# A minibinder across the helices and strands of a Streptomyces protein

A tryptophan sits on one of the helices of this target, an aminoglycoside phosphotransferase family protein from Streptomyces. In the starting model, an 88-residue minibinder gathered a tyrosine and two leucines around it, then reached across to a set of strands. Every structure and every judgment about binding here came from computation, not from experiment.

Target sequence: MGGEEERGFEPATGDGPSDPGQVRGRAASVRSAFAGLLQIRRLTNGGAAPESVPAPWELHRPVRAVALALEAAGLPASAVGPSGGRTEKGYRVAAGTSRGTVRVEWLGPSGSGAAYEEESELPRCAAALRELGWTALLYRGPRGRRFLEVEPPAGGGRPDGR

Starting binder: QKPPTTYEERLLQKFAEAGQPELGKKIIKLLNLENEKDYEPPTQEEEDERIERKIKALTGEDGEKPSPDLLSDAEIESIREYRRRKRQ

This is the structural model for those sequences.
Amino acid sequence: MGGEEERGFEPATGDGPSDPGQVRGRAASVRSAFAGLLQIRRLTNGGAAPESVPAPWELHRPVRAVALALEAAGLPASAVGPSGGRTEKGYRVAAGTSRGTVRVEWLGPSGSGAAYEEESELPRCAAALRELGWTALLYRGPRGRRFLEVEPPAGGGRPDGR
Amino acid sequence: QKPPTTYEERLLQKFAEAGQPELGKKIIKLLNLENEKDYEPPTQEEEDERIERKIKALTGEDGEKPSPDLLSDAEIESIREYRRRKRQ
């Protein structure tokens, strides 16, 4: 067959087009990518709960890892249309203020009410990320809009002194 | 003398040791980890700078910066631990 080799999965960050999963099997691809994320954790992390700690690639690519986690949790992603305007309500994941951190916002089209949904939806995003070992901090910007800063887990409970 | 190994090669080795070499190849392609660089953890200085930014945000010292809307117990404890370490 003339099929391509299996291509990489790009999780929805909220800055892509509406419904990138129109291609058959996106839900299965999300499940497979997230299962892969967990299997890497199981094989490479130590300790009693290896799935609860980000693997090194996640710390290196935190925007991709956080976006995958949110998409796998069933949270809707925002989207951007051809003209650059927001076309969907949902999460948006981008690089945060410090190396290795991520910002999560809840965005949507003008008039869609995304700002009112922040109070319930950003905590849902935070809970999903905290279950996976990320530190998620809820902030309010100077104009009142809320966002998350997502950080690697704090220096760990296992110091390098062993 | 062994050559340096990449993150991808070390992952493949872990999958092979687990009896899953073909699954490992699929996962590496699926997650776009081919030729992935090694992660360098933050230095203590970088971590201290990050925590200092959090503290400044909490106290309002950088008035144009975002401030926390709510603090979890874990966030509070993280700040307390940092302050204990700095004080000795």
């Amino acid at each position: 067959m003339g099929g391509e080799e299996e291509r990489g999965f790009e999780p929805a960050t909220g800055d892509g087009p509406s419904d990138p999963g129109q291609v058959r099997g996106r839900a299965a691809s999300v499940r497979s990518a997230f299962a892969g994320l967990l299997q890497i954790r199981r094989l490479t992390n130590g300790g009693a709960a290896p799935e609860s700690v980000p693997a090194p690639w996640e710390l290196h690519r935190p925007v991709r890892a956080v976006a995958l986690a949110l998409e796998a949790a069933g949270l809707p992603a925002s989207a951007v249309g051809p003209s650059g305007g927001r076309t969907e309500k949902g999460y948006r994941v981008a690089a945060g203020t410090s190396r290795g951190t991520v910002r999560v916002e809840w965005l949507g089209p003008s008039g869609s009410g995304a700002a009112y949904e922040e109070e319930s939806e950003l905590p849902r995003c935070a809970a999903a990320l905290r279950e996976l070992g990320w530190t998620a901090l809820l902030y309010r910007g100077p104009r009142g809009r809320r966002f998350l800063e997502v950080e690697p887990p704090a220096g760990g409970g296992r110091p390098d002194g062993r | 003398q062994k050559p340096p190994t990449t993150y991808e090669e070390r992952l493949l080795q872990k999958f092979a040791e687990a009896g899953q070499p073909e699954l490992g190849k699929k996962i590496i392609k699926l997650l776009n980890l081919e030729n992935e660089k090694d992660y360098e953890p933050p230095t203590q200085e970088e971590e201290d700078e990050r925590i200092e930014r959090k503290i400044k945000a909490l106290t309002g010292e950088d008035g144009e910066k975002p401030s926390p809307d709510l603090l979890s117990d874990a966030e509070i404890e993280s700040i307390r631990e940092y302050r204990r370490r700095k004080r000795q």

That tryptophan was the target's W57. Nearby, the binder's first two helices covered a hydrophobic patch at target I40 and L43, while its third and fourth helices and the loop between them faced target L137, Y139 and E151. Each variant made one change to the binder and was compared with the reference, the best design up to that point.

## The side facing the strands

P68G was predicted to be harmless. Neither proline nor glycine at this loop position kept up a contact with the target, and the added flexibility brought no gain, so proline stayed.

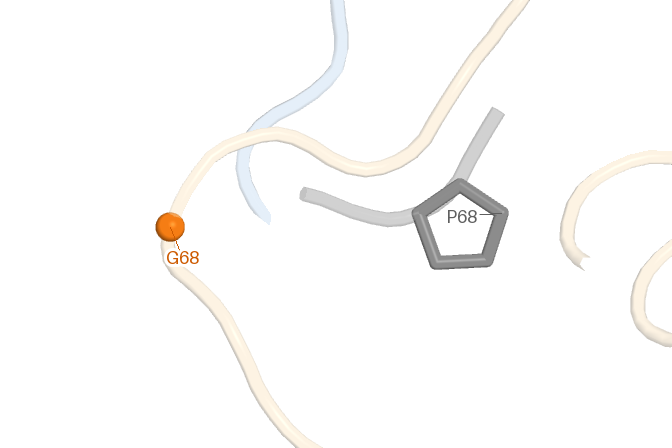
P68G, with the old binder laid onto the new pose; close-ups show old side chains in gray, new ones in orange and target residues in blue, though none is near enough here. These views use one predicted model apiece and draw its polar contacts as dashes; only those that persist from model to model count as bonds in the text.

S78Q came out level in the prediction. In the fourth helix, serine had grazed target A154, and the longer glutamine merely grazed target E151 instead. The change was not kept.

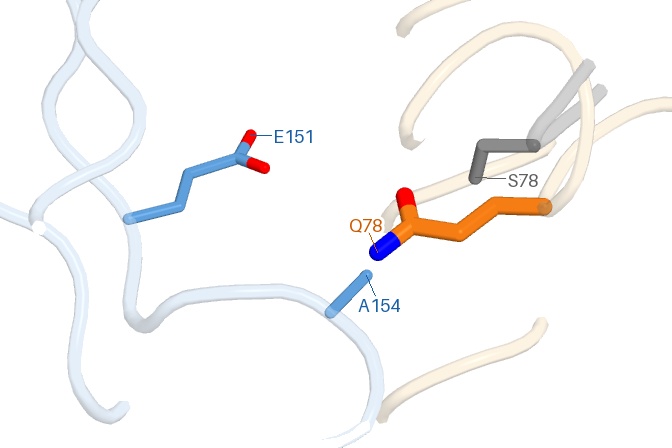
S78Q with target E151 and A154, the old binder laid onto the new pose.

P66I was predicted to bind more tightly and became the reference. Both residues lay against target Y139 from the loop after the third helix. Isoleucine offers a branched hydrophobic surface and frees the backbone from proline's ring, which may have let the loop settle better. Other binder residues shifted too: R50 left its salt bridge with target E151 for a contact with T101, R53 traded a hydrogen bond to target S98 for contact with T97, and E75 reached target T135.

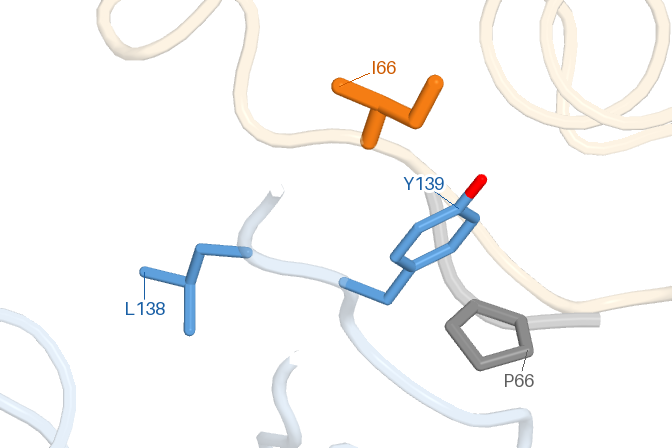
P66I with target L138 and Y139, the old binder laid onto the new pose.

R53E ranked worse and was dropped. Arginine had rested against target T97 from the third helix, whereas the shorter, oppositely charged glutamate hardly reached it. Binder R50 returned from target T101 to E151, binder S67 lost its packing with target L138, and binder E75 ended up near the like charge of E151. The lost reach and that repulsion may both have contributed.

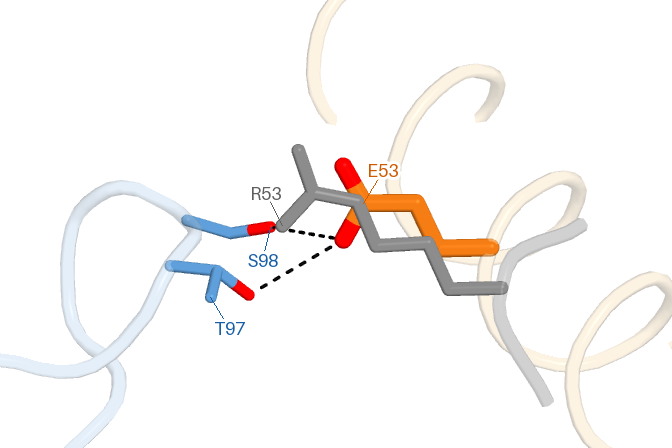
R53E with target T97 and S98.

## The first helices, the linker and the third helix

K29R made no real difference to the score, and lysine stayed. In the second helix it had brushed target G8, and arginine, with the same charge, made only glancing contact with target E6 and G8.

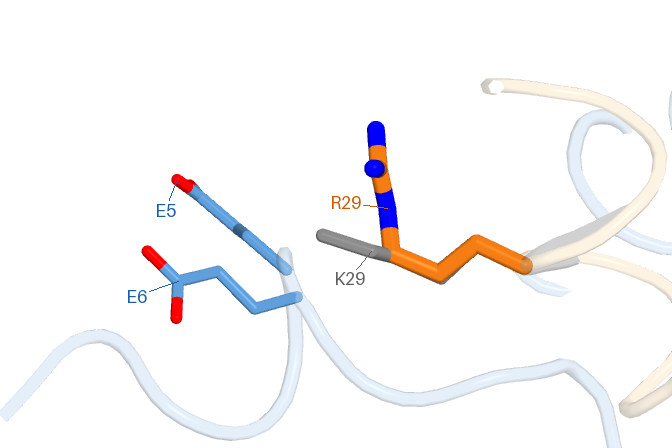
K29R with target E5 and E6.

P41G was predicted to be harmless but was not adopted. This residue, in the linker between the second and third helices, hydrogen-bonded to target R99 through its backbone, which glycine did equally well. Binder K37 and E46 gained packing with target H60 and R99, respectively, while binder S67 lost its hold on target L138.

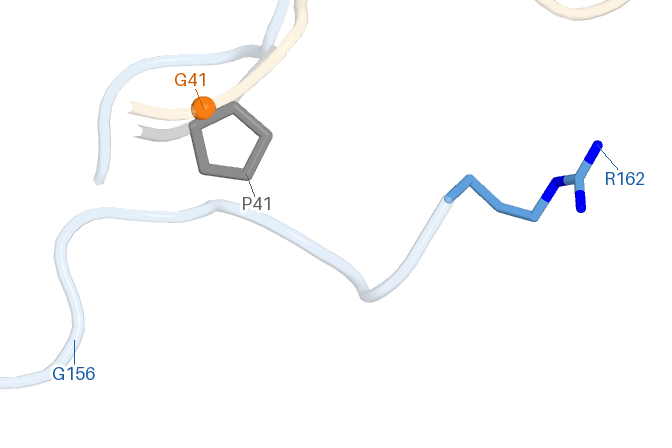
P41G with target G156 and R162.

F15H ranked alongside the reference, which stood. From the first helix, phenylalanine had covered target Q39, I40 and L43. The smaller, more polar histidine kept Q39 and L43 but let go of I40, and binder A18 slipped off L43. The prediction tolerated this thinner cover of the hydrophobic patch.

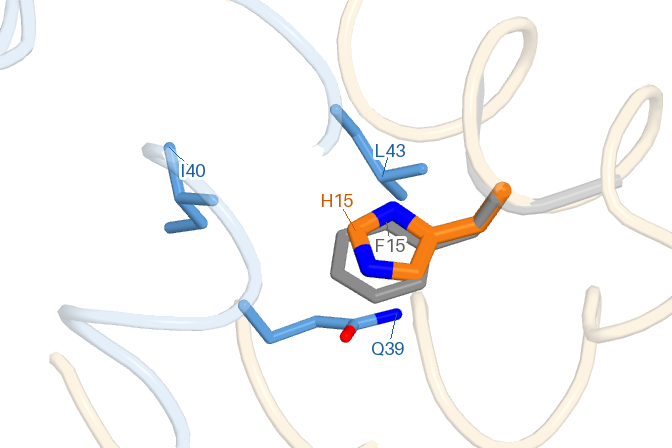
F15H with target Q39, I40 and L43.

A57V came out behind in the prediction and was discarded. Both side chains met target Y139 from the third helix, but with valine, binder K54 lost target L137 and binder S67 lost its backbone hydrogen bond to target L138. Binder R50 again moved from target T101 to E151, an acid that binder E75 also approached. Valine's extra bulk may have pushed the binder off the strand, and its branching also suits a helix less well than alanine does.

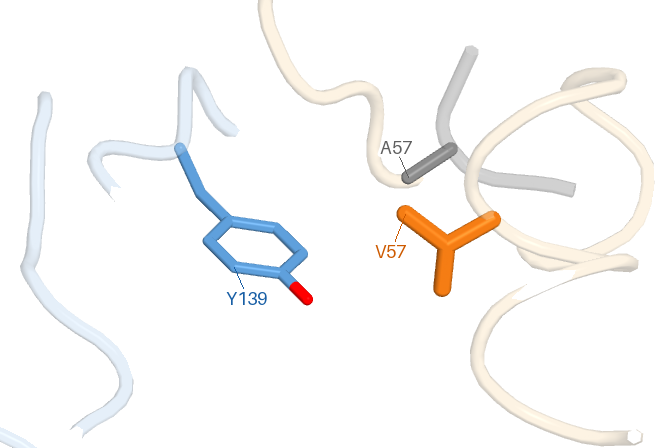
A57V with target Y139.

T43V left the ranking essentially unchanged and was set aside. Threonine and the similarly shaped valine both just skimmed target R99 from the linker, so the hydroxyl seemed dispensable. Farther away, binder L31 lost a backbone hydrogen bond to target R64 without evident cost.

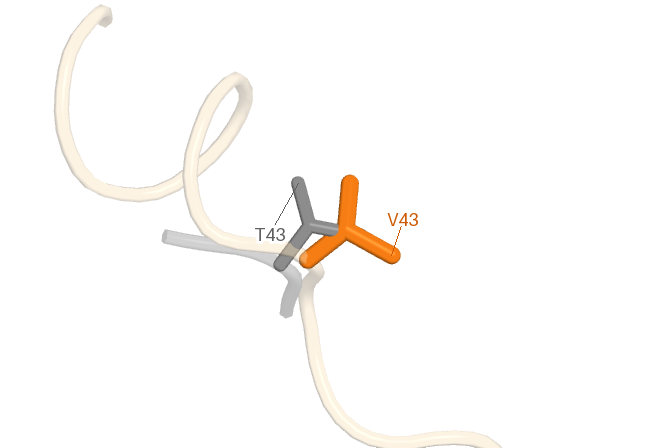
T43V, with no target residue near enough to be drawn.

K29H was neither superior nor inferior by the score. Where lysine had only brushed target G8, histidine lay against target R7 and hydrogen-bonded to the backbone of E6, while binder S67 lost packing with target L138. The new contacts brought no net benefit, and lysine remained.

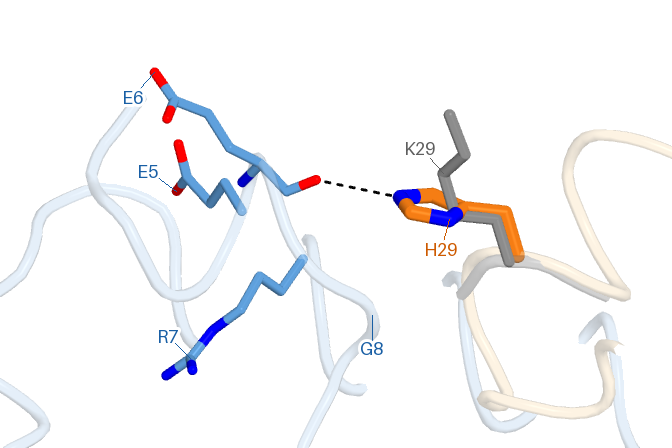
K29H with target E5, E6, R7 and G8.

R53G was predicted to bind more weakly, so arginine stayed. Glycine gave up the contact with target T97, and binder R50 once more swapped target T101 for E151. Since an acid and a residue with no side chain both fell behind here, the likeliest common cause was the loss of arginine's reach or positive charge. Glycine may also have loosened the helix.

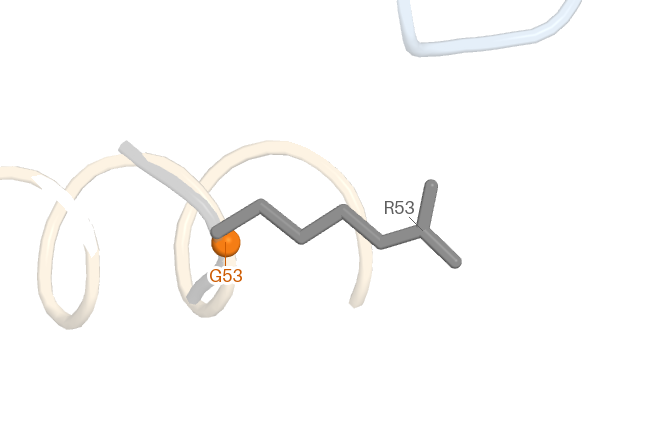
R53G, the old binder laid onto the new pose, with no target residue near enough to be drawn.

## The loops and the fourth helix

E36Y was inferior by the score and was not carried forward. In the linker, glutamate had formed a hydrogen bond with target H60 and a salt bridge with R61. Tyrosine lost the salt bridge but kept the H60 bond, lay against target W57, H60 and R61, and hydrogen-bonded to the W57 backbone. Meanwhile binder N32 lost its packing with target G8 and moved a backbone hydrogen bond from target R64 to R61. The rigid ring may have disturbed the linker more than its own contacts repaid.

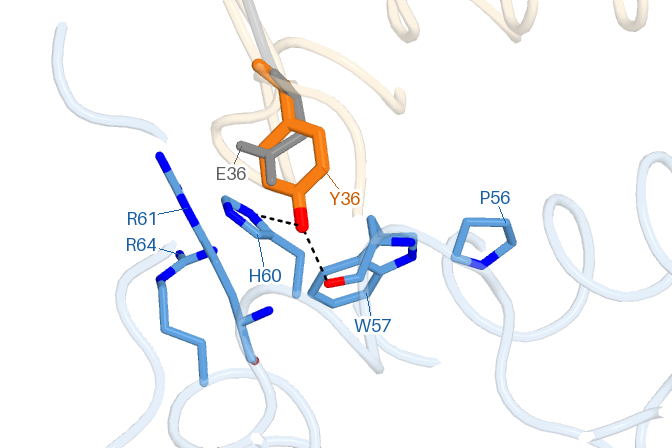
E36Y with target P56, W57, H60, R61 and R64.

E64V came out even in the prediction, and glutamate was retained. Valine shifted this loop residue's contact from target F147 to Y139. Binder R53 regained its hydrogen bond to target S98, but binder S67 lost both backbone pairing and packing with target L138, so gains and losses may have cancelled.

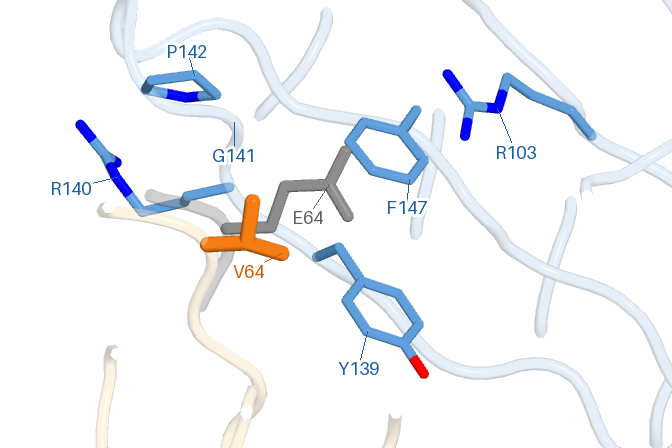
E64V with target R103, Y139, R140, G141, P142 and F147.

E40T was predicted to be harmless, with no advantage to justify keeping it. Like its neighbor at position 41, this residue held target R99 through the backbone, and threonine preserved that bond. Binder S67 lost packing with target L138.

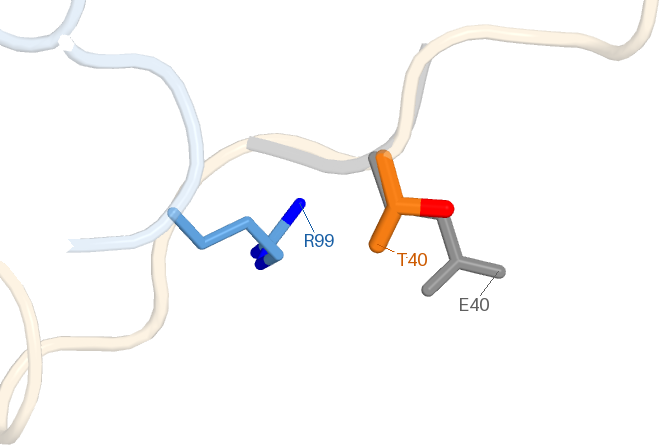
E40T with target R99.

S78R ranked about the same as the reference and was passed over. Arginine turned serine's faint touch on target A154 into real packing, and binder R50 gained a hydrogen bond to target S98, but binder E75 came away from target T135.

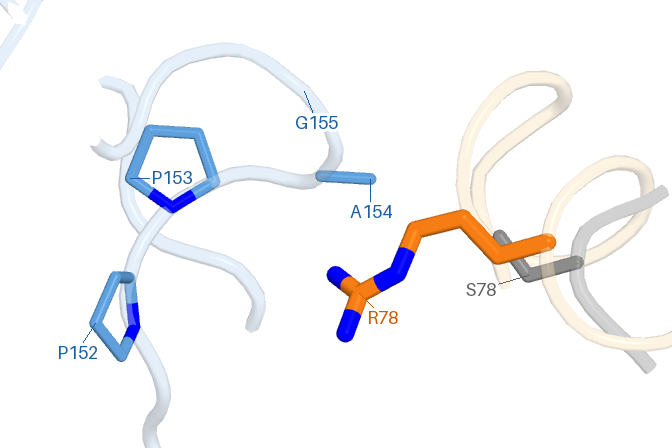
S78R with target P152, P153, A154 and G155.

L70T was predicted to be helpful and became the reference, joining P66I. From the loop before the fourth helix, leucine had leaned on target R130 and L138, with its backbone hydrogen-bonded to R130. Threonine left R130, nestled against target L137 and L138, and hydrogen-bonded to the L138 backbone. Binder I66 now also reached target L137, and binder E64 formed a salt bridge with target R103. A short side chain carrying both a hydroxyl and a methyl plausibly suited a strand that offers backbone polar groups next to hydrophobic side chains.

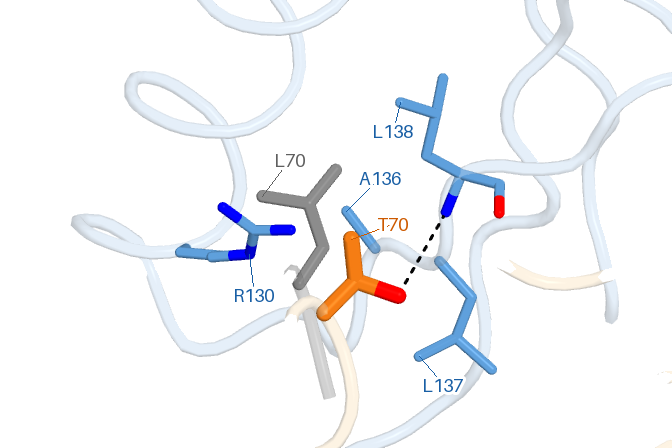
L70T with target R130, A136, L137 and L138.

E36M tied with this reference in the prediction, and glutamate stayed. Methionine gave up the hydrogen bond to target H60 and the salt bridge to R61, instead lying along both and W57. Binder N32 gained contacts with target R61 and R64 but lost its bond to E10, and binder L31 lost its bond to target R64. The salt bridge thus seemed replaceable, suggesting that tyrosine's trouble had been its shape rather than its lack of charge.

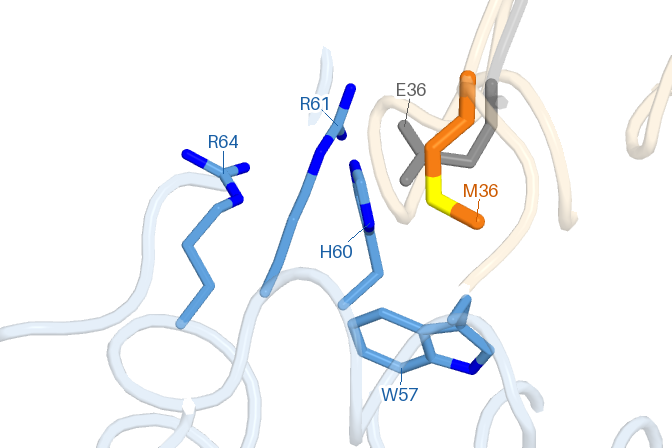
E36M with target W57, H60, R61 and R64.

## The interface as a whole

The best design was P66I+L70T, which ranked better than the start and had a confidently predicted interface.

Final binder: QKPPTTYEERLLQKFAEAGQPELGKKIIKLLNLENEKDYEPPTQEEEDERIERKIKALTGEDGEKISPDTLSDAEIESIREYRRRKRQ

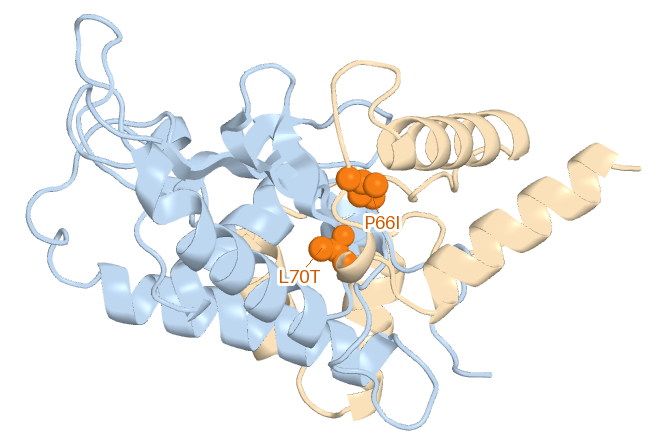
The final complex, with the target in pale blue, the binder in pale orange and the side chains changed by P66I+L70T as orange spheres.

On the target's helices, the models placed binder Y7, L31 and L33 around W57, and binder L11, F15 and I27 over I40. Of these, only position 15 was varied, and it accepted histidine. At binder position 36, beside target H60 and R61, the predictions favored a flexible glutamate or methionine over tyrosine. Binder positions 40 and 41 held target R99 by their backbones and, like the peripheral 29, 43, 68 and 78, were indifferent to the side chains tried.

Both predicted gains came along the target strand from L137 to Y139, where binder S67 paired with the backbone. There the predictions favored a branched hydrophobic isoleucine at binder position 66 and a small, hydrogen-bonding threonine at 70, supported by a compact alanine at 57 and a long arginine at 53 reaching target T97. They argued against added bulk at 57, an acid or glycine at 53, and a large aromatic ring at 36.